The starting design is a nanobody that sits against a helix and the neighbouring strands of its target, a FeoA family protein from Eubacteriales.

Target: MVGTLVSGMMNEACKFEGTSDCSIKNLSEAEVDVEYTIKAIETDDEEMKSFLFTLGCYEGEKVTVISVLAENYVISVKDARYSIDLELAQAISV

Starting binder: QVQLQESGGGLVQPGGSLRLSCIASGRTFSIGVMGWFRQVPGKERTFVSGILWTRGTEYYVNSVKGRFTISRDRAKNTVYLQMNSLKPEDTAVYYCAAAERGEPPAYWGQGTQVTVSS

Modelled complex:
């Protein structure tokens, strides 16, 4: 069990109600319609970092994934909706 | 200092097209992102479109996807917004914005009016 919790329980074990500590690392692993709090913008790509700041994606801000179709994520930040790709979603640590 | 100069706004009928341009000038800075915001009187400025400067990846607010196209010319430090199939709800002052690499947007243009009306 312990080894599974460390290495292999990413999305599959996150069936627990009422907890976002299912060890999701970033928004690409988020449940639709679940509100998360941004921990950090984690990317070496400084242009992506600047862009996420442009959308208002700062530490402490709330973010929700509204829908996912293929690698297109519609997210809500500060009551506005944006279409972002997988790479940007992976940069938003929650 | 860095200056952003917009152009291309105007009055157009529904279904029409406009092309906005924004030139960044002044001291050299490491552009990370350039993009467009718009503002309707009585509301806050909202994101319309942005482009990652070196990579060229384009992003849009959902309400303009498929109608607006952002592009840039890195040699001229210029970003463009091609606005097709314009609707009355696109009426706003459009502002150019720029962010240095790794930074939030810090540079803004004066705004250019776009009015879509019969």
């Amino acid at each position: 069990m312990v080894g599974t919790l460390v290495s292999g329980m990413m999305n599959e074990a996150c069936k627990f109600e009422g907890t976002s500590d299912c060890s999701i690392k970033n928004l690409s692993e988020a449940e639709v319609d679940v509100e998360y709090t941004i921990k950090a913008i984690e990317t070496d790509d400084e242009e992506m970092k600047s862009f996420l700041f442009t959308l208002g994606c700062y530490e402490g801000e709330k973010v929700t994934v509204i829908s996912v179709l293929a690698e297109n994520y519609v997210i809500s930040v500060k009551d506005a909706r944006y279409s972002i790709d997988l790479e940007l979603a992976q940069a938003i640590s929650v | 200092q860095v200056q952003l100069q917009e152009s291309g706004g105007g009055l157009v009928q529904p279904g029409g097209s406009l092309r906005l341009s924004c030139i960044a000038s002044g001291r050299t800075f490491s552009i990370g992102v350039m993009g467009w915001f718009r503002q309707v009187p009585g509301k806050e400025r909202t994101f319309v479109s942005g482009i990652l400067w070196t990579r060229g990846t384009e992003y849009y607010v959902n309400s303009v996807k498929g109608r607006f196209t952002i592009s840039r010319d890195r040699a001229k430090n210029t970003v463009y917004l091609q606005m097709n199939s314009l609707k009355p709800e696109d009426t706003a002052v459009y502002y150019c914005a720029a962010a240095e690499r790794g930074e939030p947007p810090a540079y803004w243009g004066q705004g250019t009016q776009v009015t879509v009306s019969s």

Numbering runs sequentially along each chain, without an antibody scheme. The binder's CDR2 loop meets the target's acidic Asp45, Glu47, Asp85 and Glu87. Its Val33, Phe47, Leu52 and Tyr59 surround target Phe51, while CDR3 follows the helix from target Glu46 to Thr54. All structures and binding outcomes here are computer predictions, not measurements.

Problem: Does Y59W/P104I weaken or strengthen predicted binding?

Solution: It weakens it greatly. In the starting binder, Tyr59 hydrogen-bonds to target Asp85 and lies against Phe51 and Leu88, while CDR3's Pro104 rests on target Phe53 and Tyr58. The candidate cannot be placed reliably. Bulkier side chains may not fit, but neither mutation can be blamed alone.

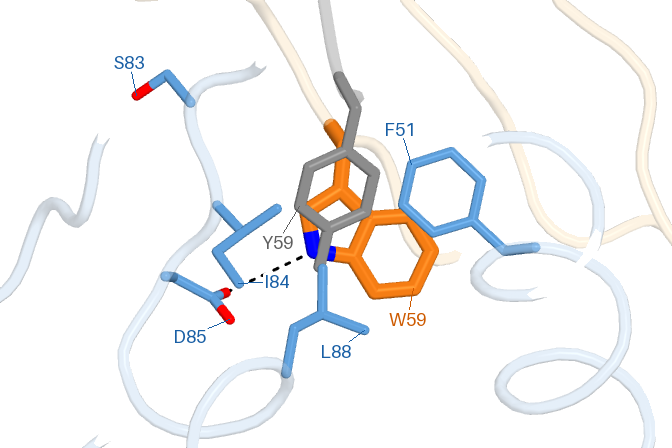
Y59W beside target Phe51, Asp85 and Leu88, with the old side chain gray, the new one orange and target residues blue. In every panel, a dashed line is a polar contact in that particular model; a bond that most other predictions lack is treated as absent in the text.

Problem: Suppose someone swaps in T57N. Is that an upgrade for modelled binding?

Solution: Yes, an upgrade, and it becomes the current lead. Both side chains at this CDR2 position only graze target Asp85. The benefit may be indirect, since the binder's framework gains contacts: Phe47 with target Thr54, Val61 with target Tyr82, and a backbone hydrogen bond from Asn62 to target Arg81.

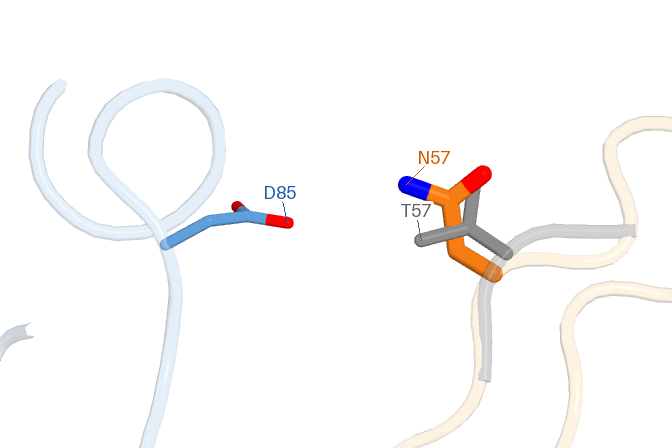
T57N beside target Asp85.

Problem: Could you tell me whether G50L improves predicted affinity?

Solution: No, it drops sharply. Gly50 in CDR2 hardly reaches target Phe51, whereas leucine presses against both Phe51 and Thr54. Binder Phe47 loses target Thr54, and binder Asn62 loses its hydrogen bonds to target Ser83, suggesting that the extra bulk displaces its neighbours.

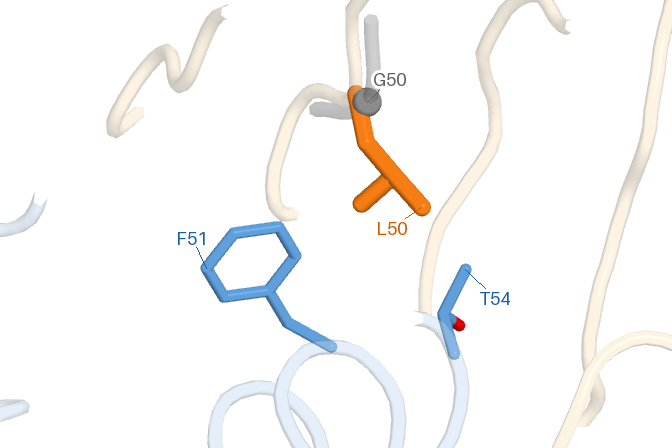
G50L beside target Phe51 and Thr54.

Problem: Does R55T weaken or strengthen computed binding?

Solution: It weakens it severely. Arg55 in CDR2 forms salt bridges with target Asp45 and Glu87, plus a backbone hydrogen bond to Glu47. Short, neutral threonine keeps none of these. The binder shifts, and its Tyr59 loses the hydrogen bond to target Asp85.

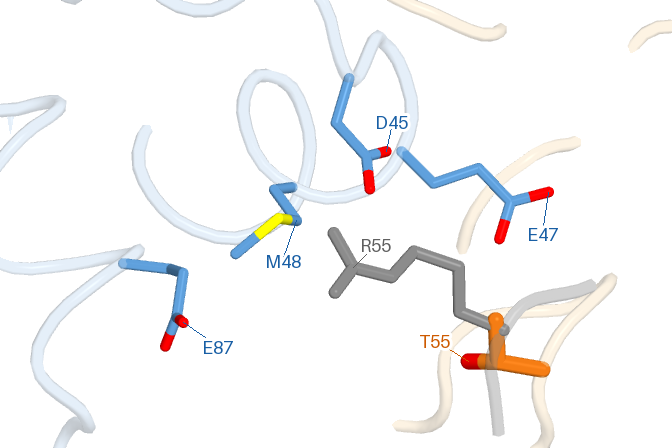
R55T beside target Asp45, Glu47 and Glu87.

Problem: Would swapping in R55I be an upgrade for predicted binding?

Solution: No, a large downgrade. Isoleucine preserves the backbone hydrogen bond to target Glu47 but cannot form salt bridges. Together with the threonine result, this suggests that arginine's long reach and positive charge are what matter.

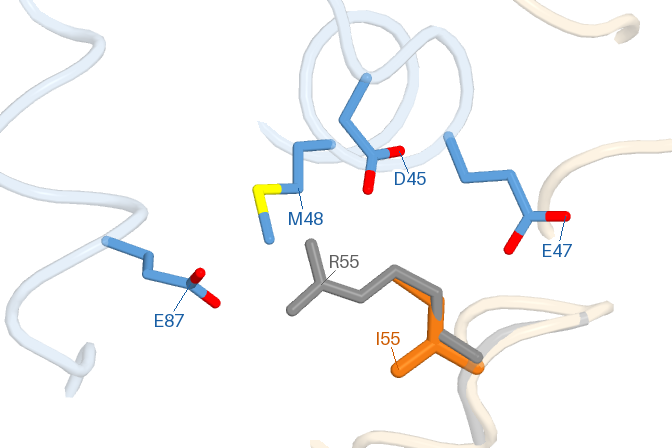
R55I beside target Asp45, Glu47 and Glu87.

Problem: Does L52R improve the binder's expected affinity?

Solution: No, it drops. Leu52 in CDR2 lies against target Glu47 and Phe51. Arginine leaves Phe51 and forms salt bridges with target Asp45 and Glu47, while binder Arg55 loses its bridge to target Glu87, and binder Trp53 and Tyr59 lose hydrogen bonds. The added charge seems to disrupt more than it supplies.

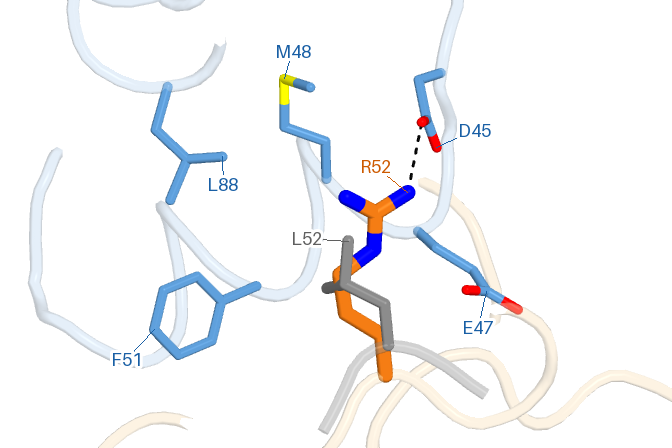
L52R beside target Asp45, Glu47, Met48 and Phe51.

Problem: Does E103Y weaken or strengthen modelled binding?

Solution: Neither; it is steady, and the mutation is not kept. This CDR3 residue hydrogen-bonds to target Ser50 through its backbone, which tyrosine does too. A new salt bridge between binder Arg101 and target Glu47 brings no evident benefit.

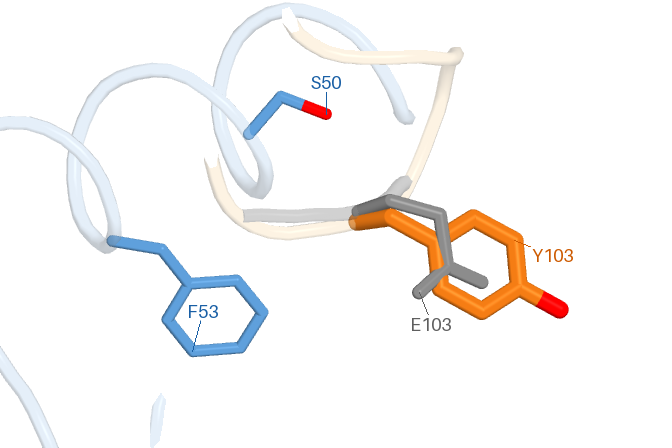
E103Y beside target Ser50 and Phe53.

Problem: Suppose someone introduces G32A/A106S. Is that an upgrade for predicted binding?

Solution: Yes, and this candidate becomes the current lead. In CDR1, alanine's methyl group settles against target Glu47, which glycine only brushes, and binder Val33 also gains contact there. Some hydrogen bonding to target Ser83 is lost. Position 106 in CDR3 makes no lasting contact either way, though the two mutations' effects cannot be separated.

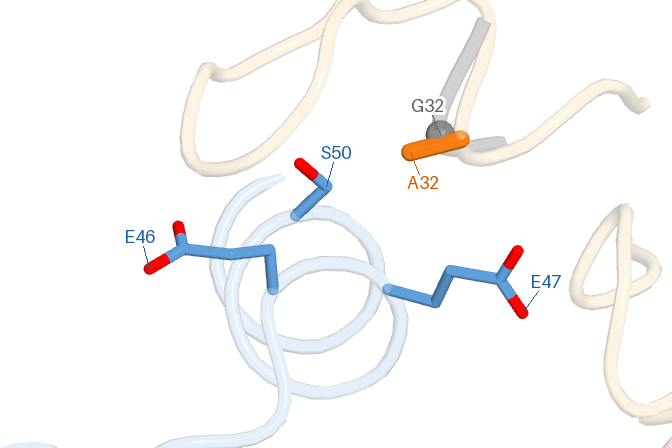
G32A beside target Glu46, Glu47 and Ser50.

Problem: Can you say whether A32N improves computed affinity?

Solution: No, it is steady, so alanine stays. Asparagine keeps contact with target Glu47, reaches Glu46 and hydrogen-bonds to Ser50. However, binder Trp53 and Glu100 lose backbone hydrogen bonds to the target, so gains and losses may cancel.

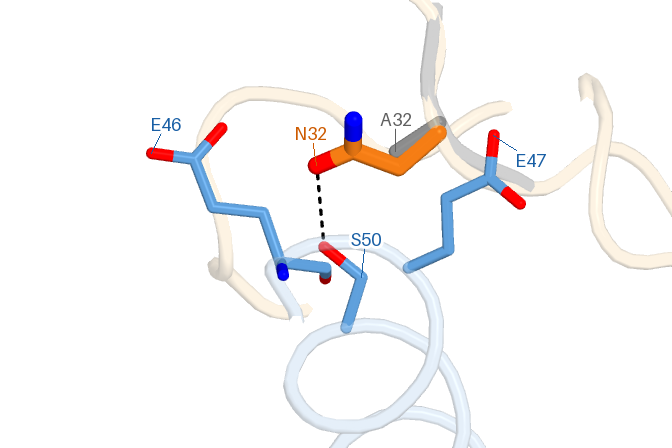
A32N beside target Glu46, Glu47 and Ser50.

Problem: Does L52F/P105H weaken or strengthen predicted binding?

Solution: It weakens it greatly. Phenylalanine retains leucine's contacts and adds target Met48, while histidine gives up the contact between CDR3's Pro105 and target Thr54. Binder Phe47 also loses that threonine. Losing proline is a plausible cause, but phenylalanine's bulk could contribute.

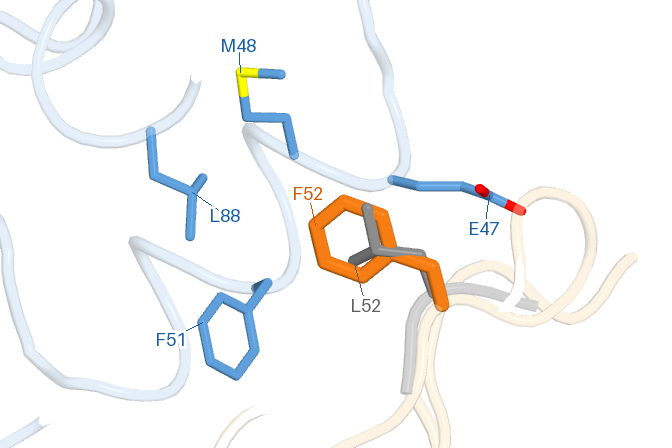
L52F beside target Glu47, Met48 and Phe51.

Problem: Would P105Q be an upgrade for modelled binding?

Solution: No, a large downgrade. Like histidine, glutamine fails to hold target Thr54. Again binder Phe47 loses that residue, and binder Glu100 loses its backbone hydrogen bond to target Ser50. Proline's rigid ring probably both fits the surface and shapes CDR3.

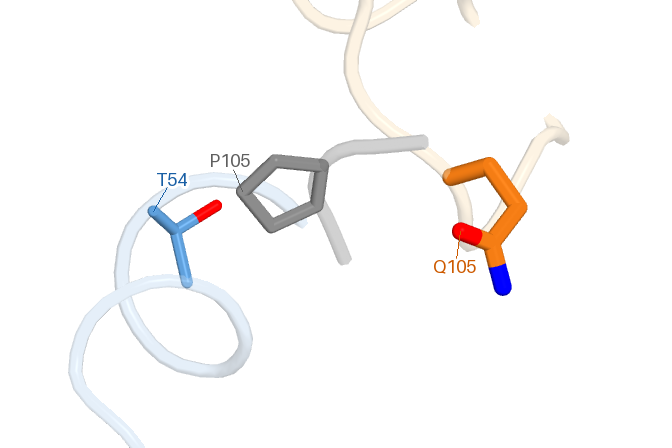
P105Q beside target Thr54.

Problem: Could you tell me whether E103P improves expected affinity?

Solution: No, it drops. Position 103 loses its backbone hydrogen bond to target Ser50, and binder Gly102 loses its bond to the backbone of target Glu46. Proline lacks an amide hydrogen and restricts the chain, which may explain why it is costly where tyrosine is tolerated.

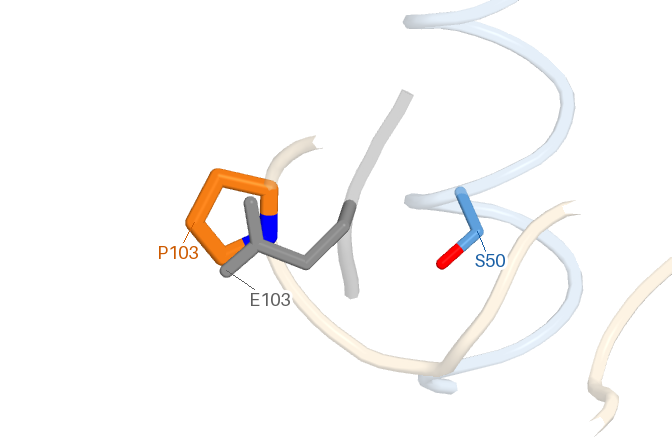
E103P beside target Ser50.

Problem: Does R55I/Y59R weaken or strengthen computed binding?

Solution: It weakens it severely, leaving no trustworthy placement. The candidate removes both the salt-bridging arginine and the tyrosine that lies against target Phe51, Ile84, Asp85 and Leu88. R55I is already damaging alone, so the effect of Y59R is unclear, beyond failing to compensate.

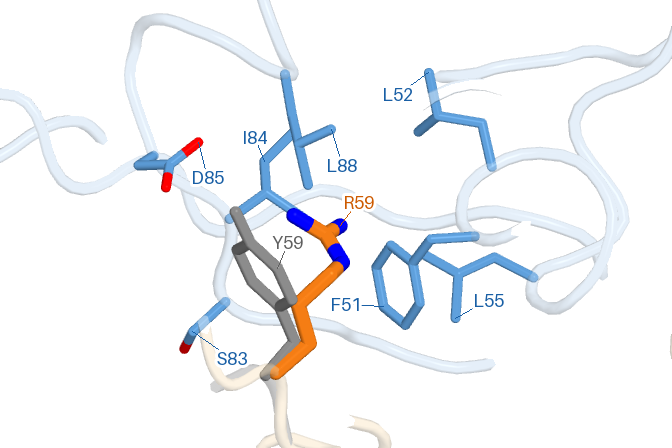
Y59R, laid onto the earlier design's pose, beside target Phe51, Ile84, Asp85 and Leu88.

Problem: Suppose someone swaps in A32K. Is that an upgrade for predicted binding?

Solution: No, more of a wash, and alanine stays. Lysine touches target Glu47 as alanine does, forming no salt bridge despite the opposite charges. Binder Gly102 loses its bond to the backbone of target Glu46, at little apparent cost.

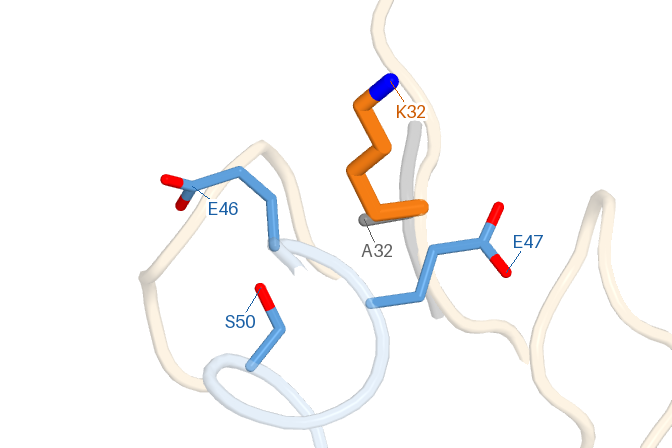
A32K beside target Glu46, Glu47 and Ser50.

Problem: Does T54W/Y59L improve modelled affinity?

Solution: No, it drops sharply. Replacing binder Thr54 in CDR2 trades a side-chain hydrogen bond to target Glu47 for packing, though the backbone bond survives. Leucine at 59 keeps target Phe51 but exchanges Ile84, Asp85 and Leu88 for Leu55 and Tyr82. Each mutation removes a hydroxyl that partners an acid, so either could be responsible.

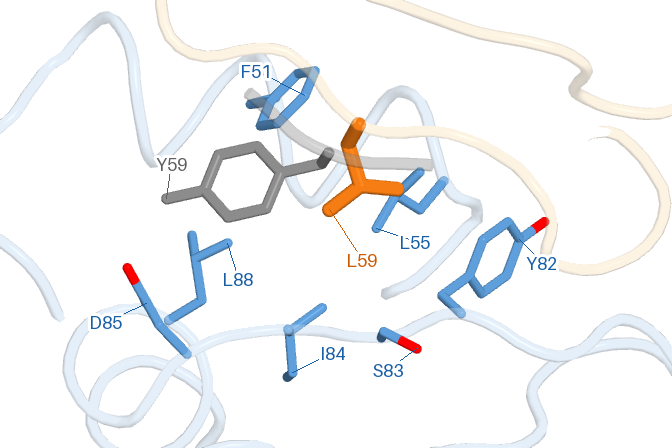
Y59L beside target Phe51, Leu55, Tyr82 and Asp85.

Problem: Does E58A weaken or strengthen predicted binding?

Solution: It strengthens it, and this candidate becomes the current lead. Neither side chain at this CDR2 position holds a contact, and binder Lys65 merely takes over from Asn62 in hydrogen-bonding to target Ser83. The contacts do not explain the gain, although removing negative charge near an acidic target may help.

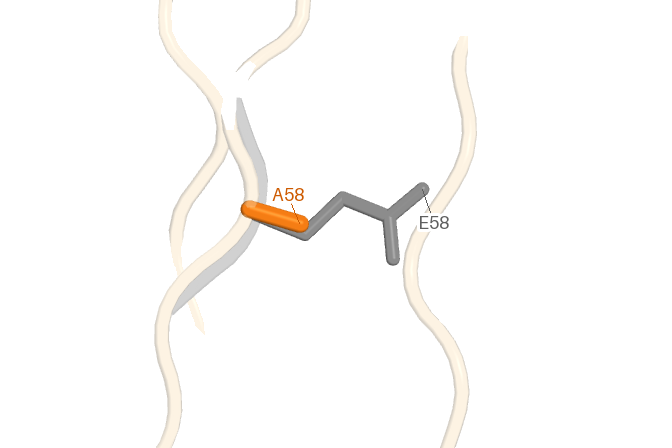
E58A, with no target residue close enough to draw.

The best design overall carries G32A/T57N/E58A/A106S. It is predicted to bind far better than the start, with a confidently modelled interface.

Final binder: QVQLQESGGGLVQPGGSLRLSCIASGRTFSIAVMGWFRQVPGKERTFVSGILWTRGNAYYVNSVKGRFTISRDRAKNTVYLQMNSLKPEDTAVYYCAAAERGEPPSYWGQGTQVTVSS

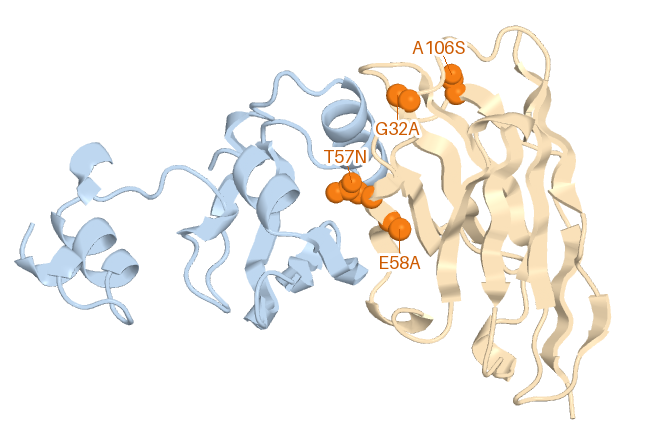
The final complex, with the target pale blue, the binder pale orange and side chains that differ from the start as orange spheres.

Against this target, the predictions favor a binder that covers Phe51 with nonpolar side chains and gives the surrounding acids well-placed partners. Binder Val33, Phe47, Leu52 and Tyr59 provide the cover, with Gly50 apparently leaving room. The partners are a long, positive Arg55 for target Asp45 and Glu87, the hydroxyl of binder Thr54 for target Glu47, and Tyr59 and Asn57, both hydrogen-bonded to target Asp85 in the final model.

They also favor Pro105 against target Thr54, a CDR3 backbone free to bond with target Glu46 and Ser50, and framework residues 60 to 62 lying along the target strand from Arg81 to Ser83. Alanine suffices at binder position 32 and is preferred to glutamate at 58. The changes to avoid in the binder are bulk at 50, arginine at 52, a neutral residue at 55, proline at 103 and loss of proline at 105. Replacing Tyr59 also looks risky, though that evidence comes only from paired mutations.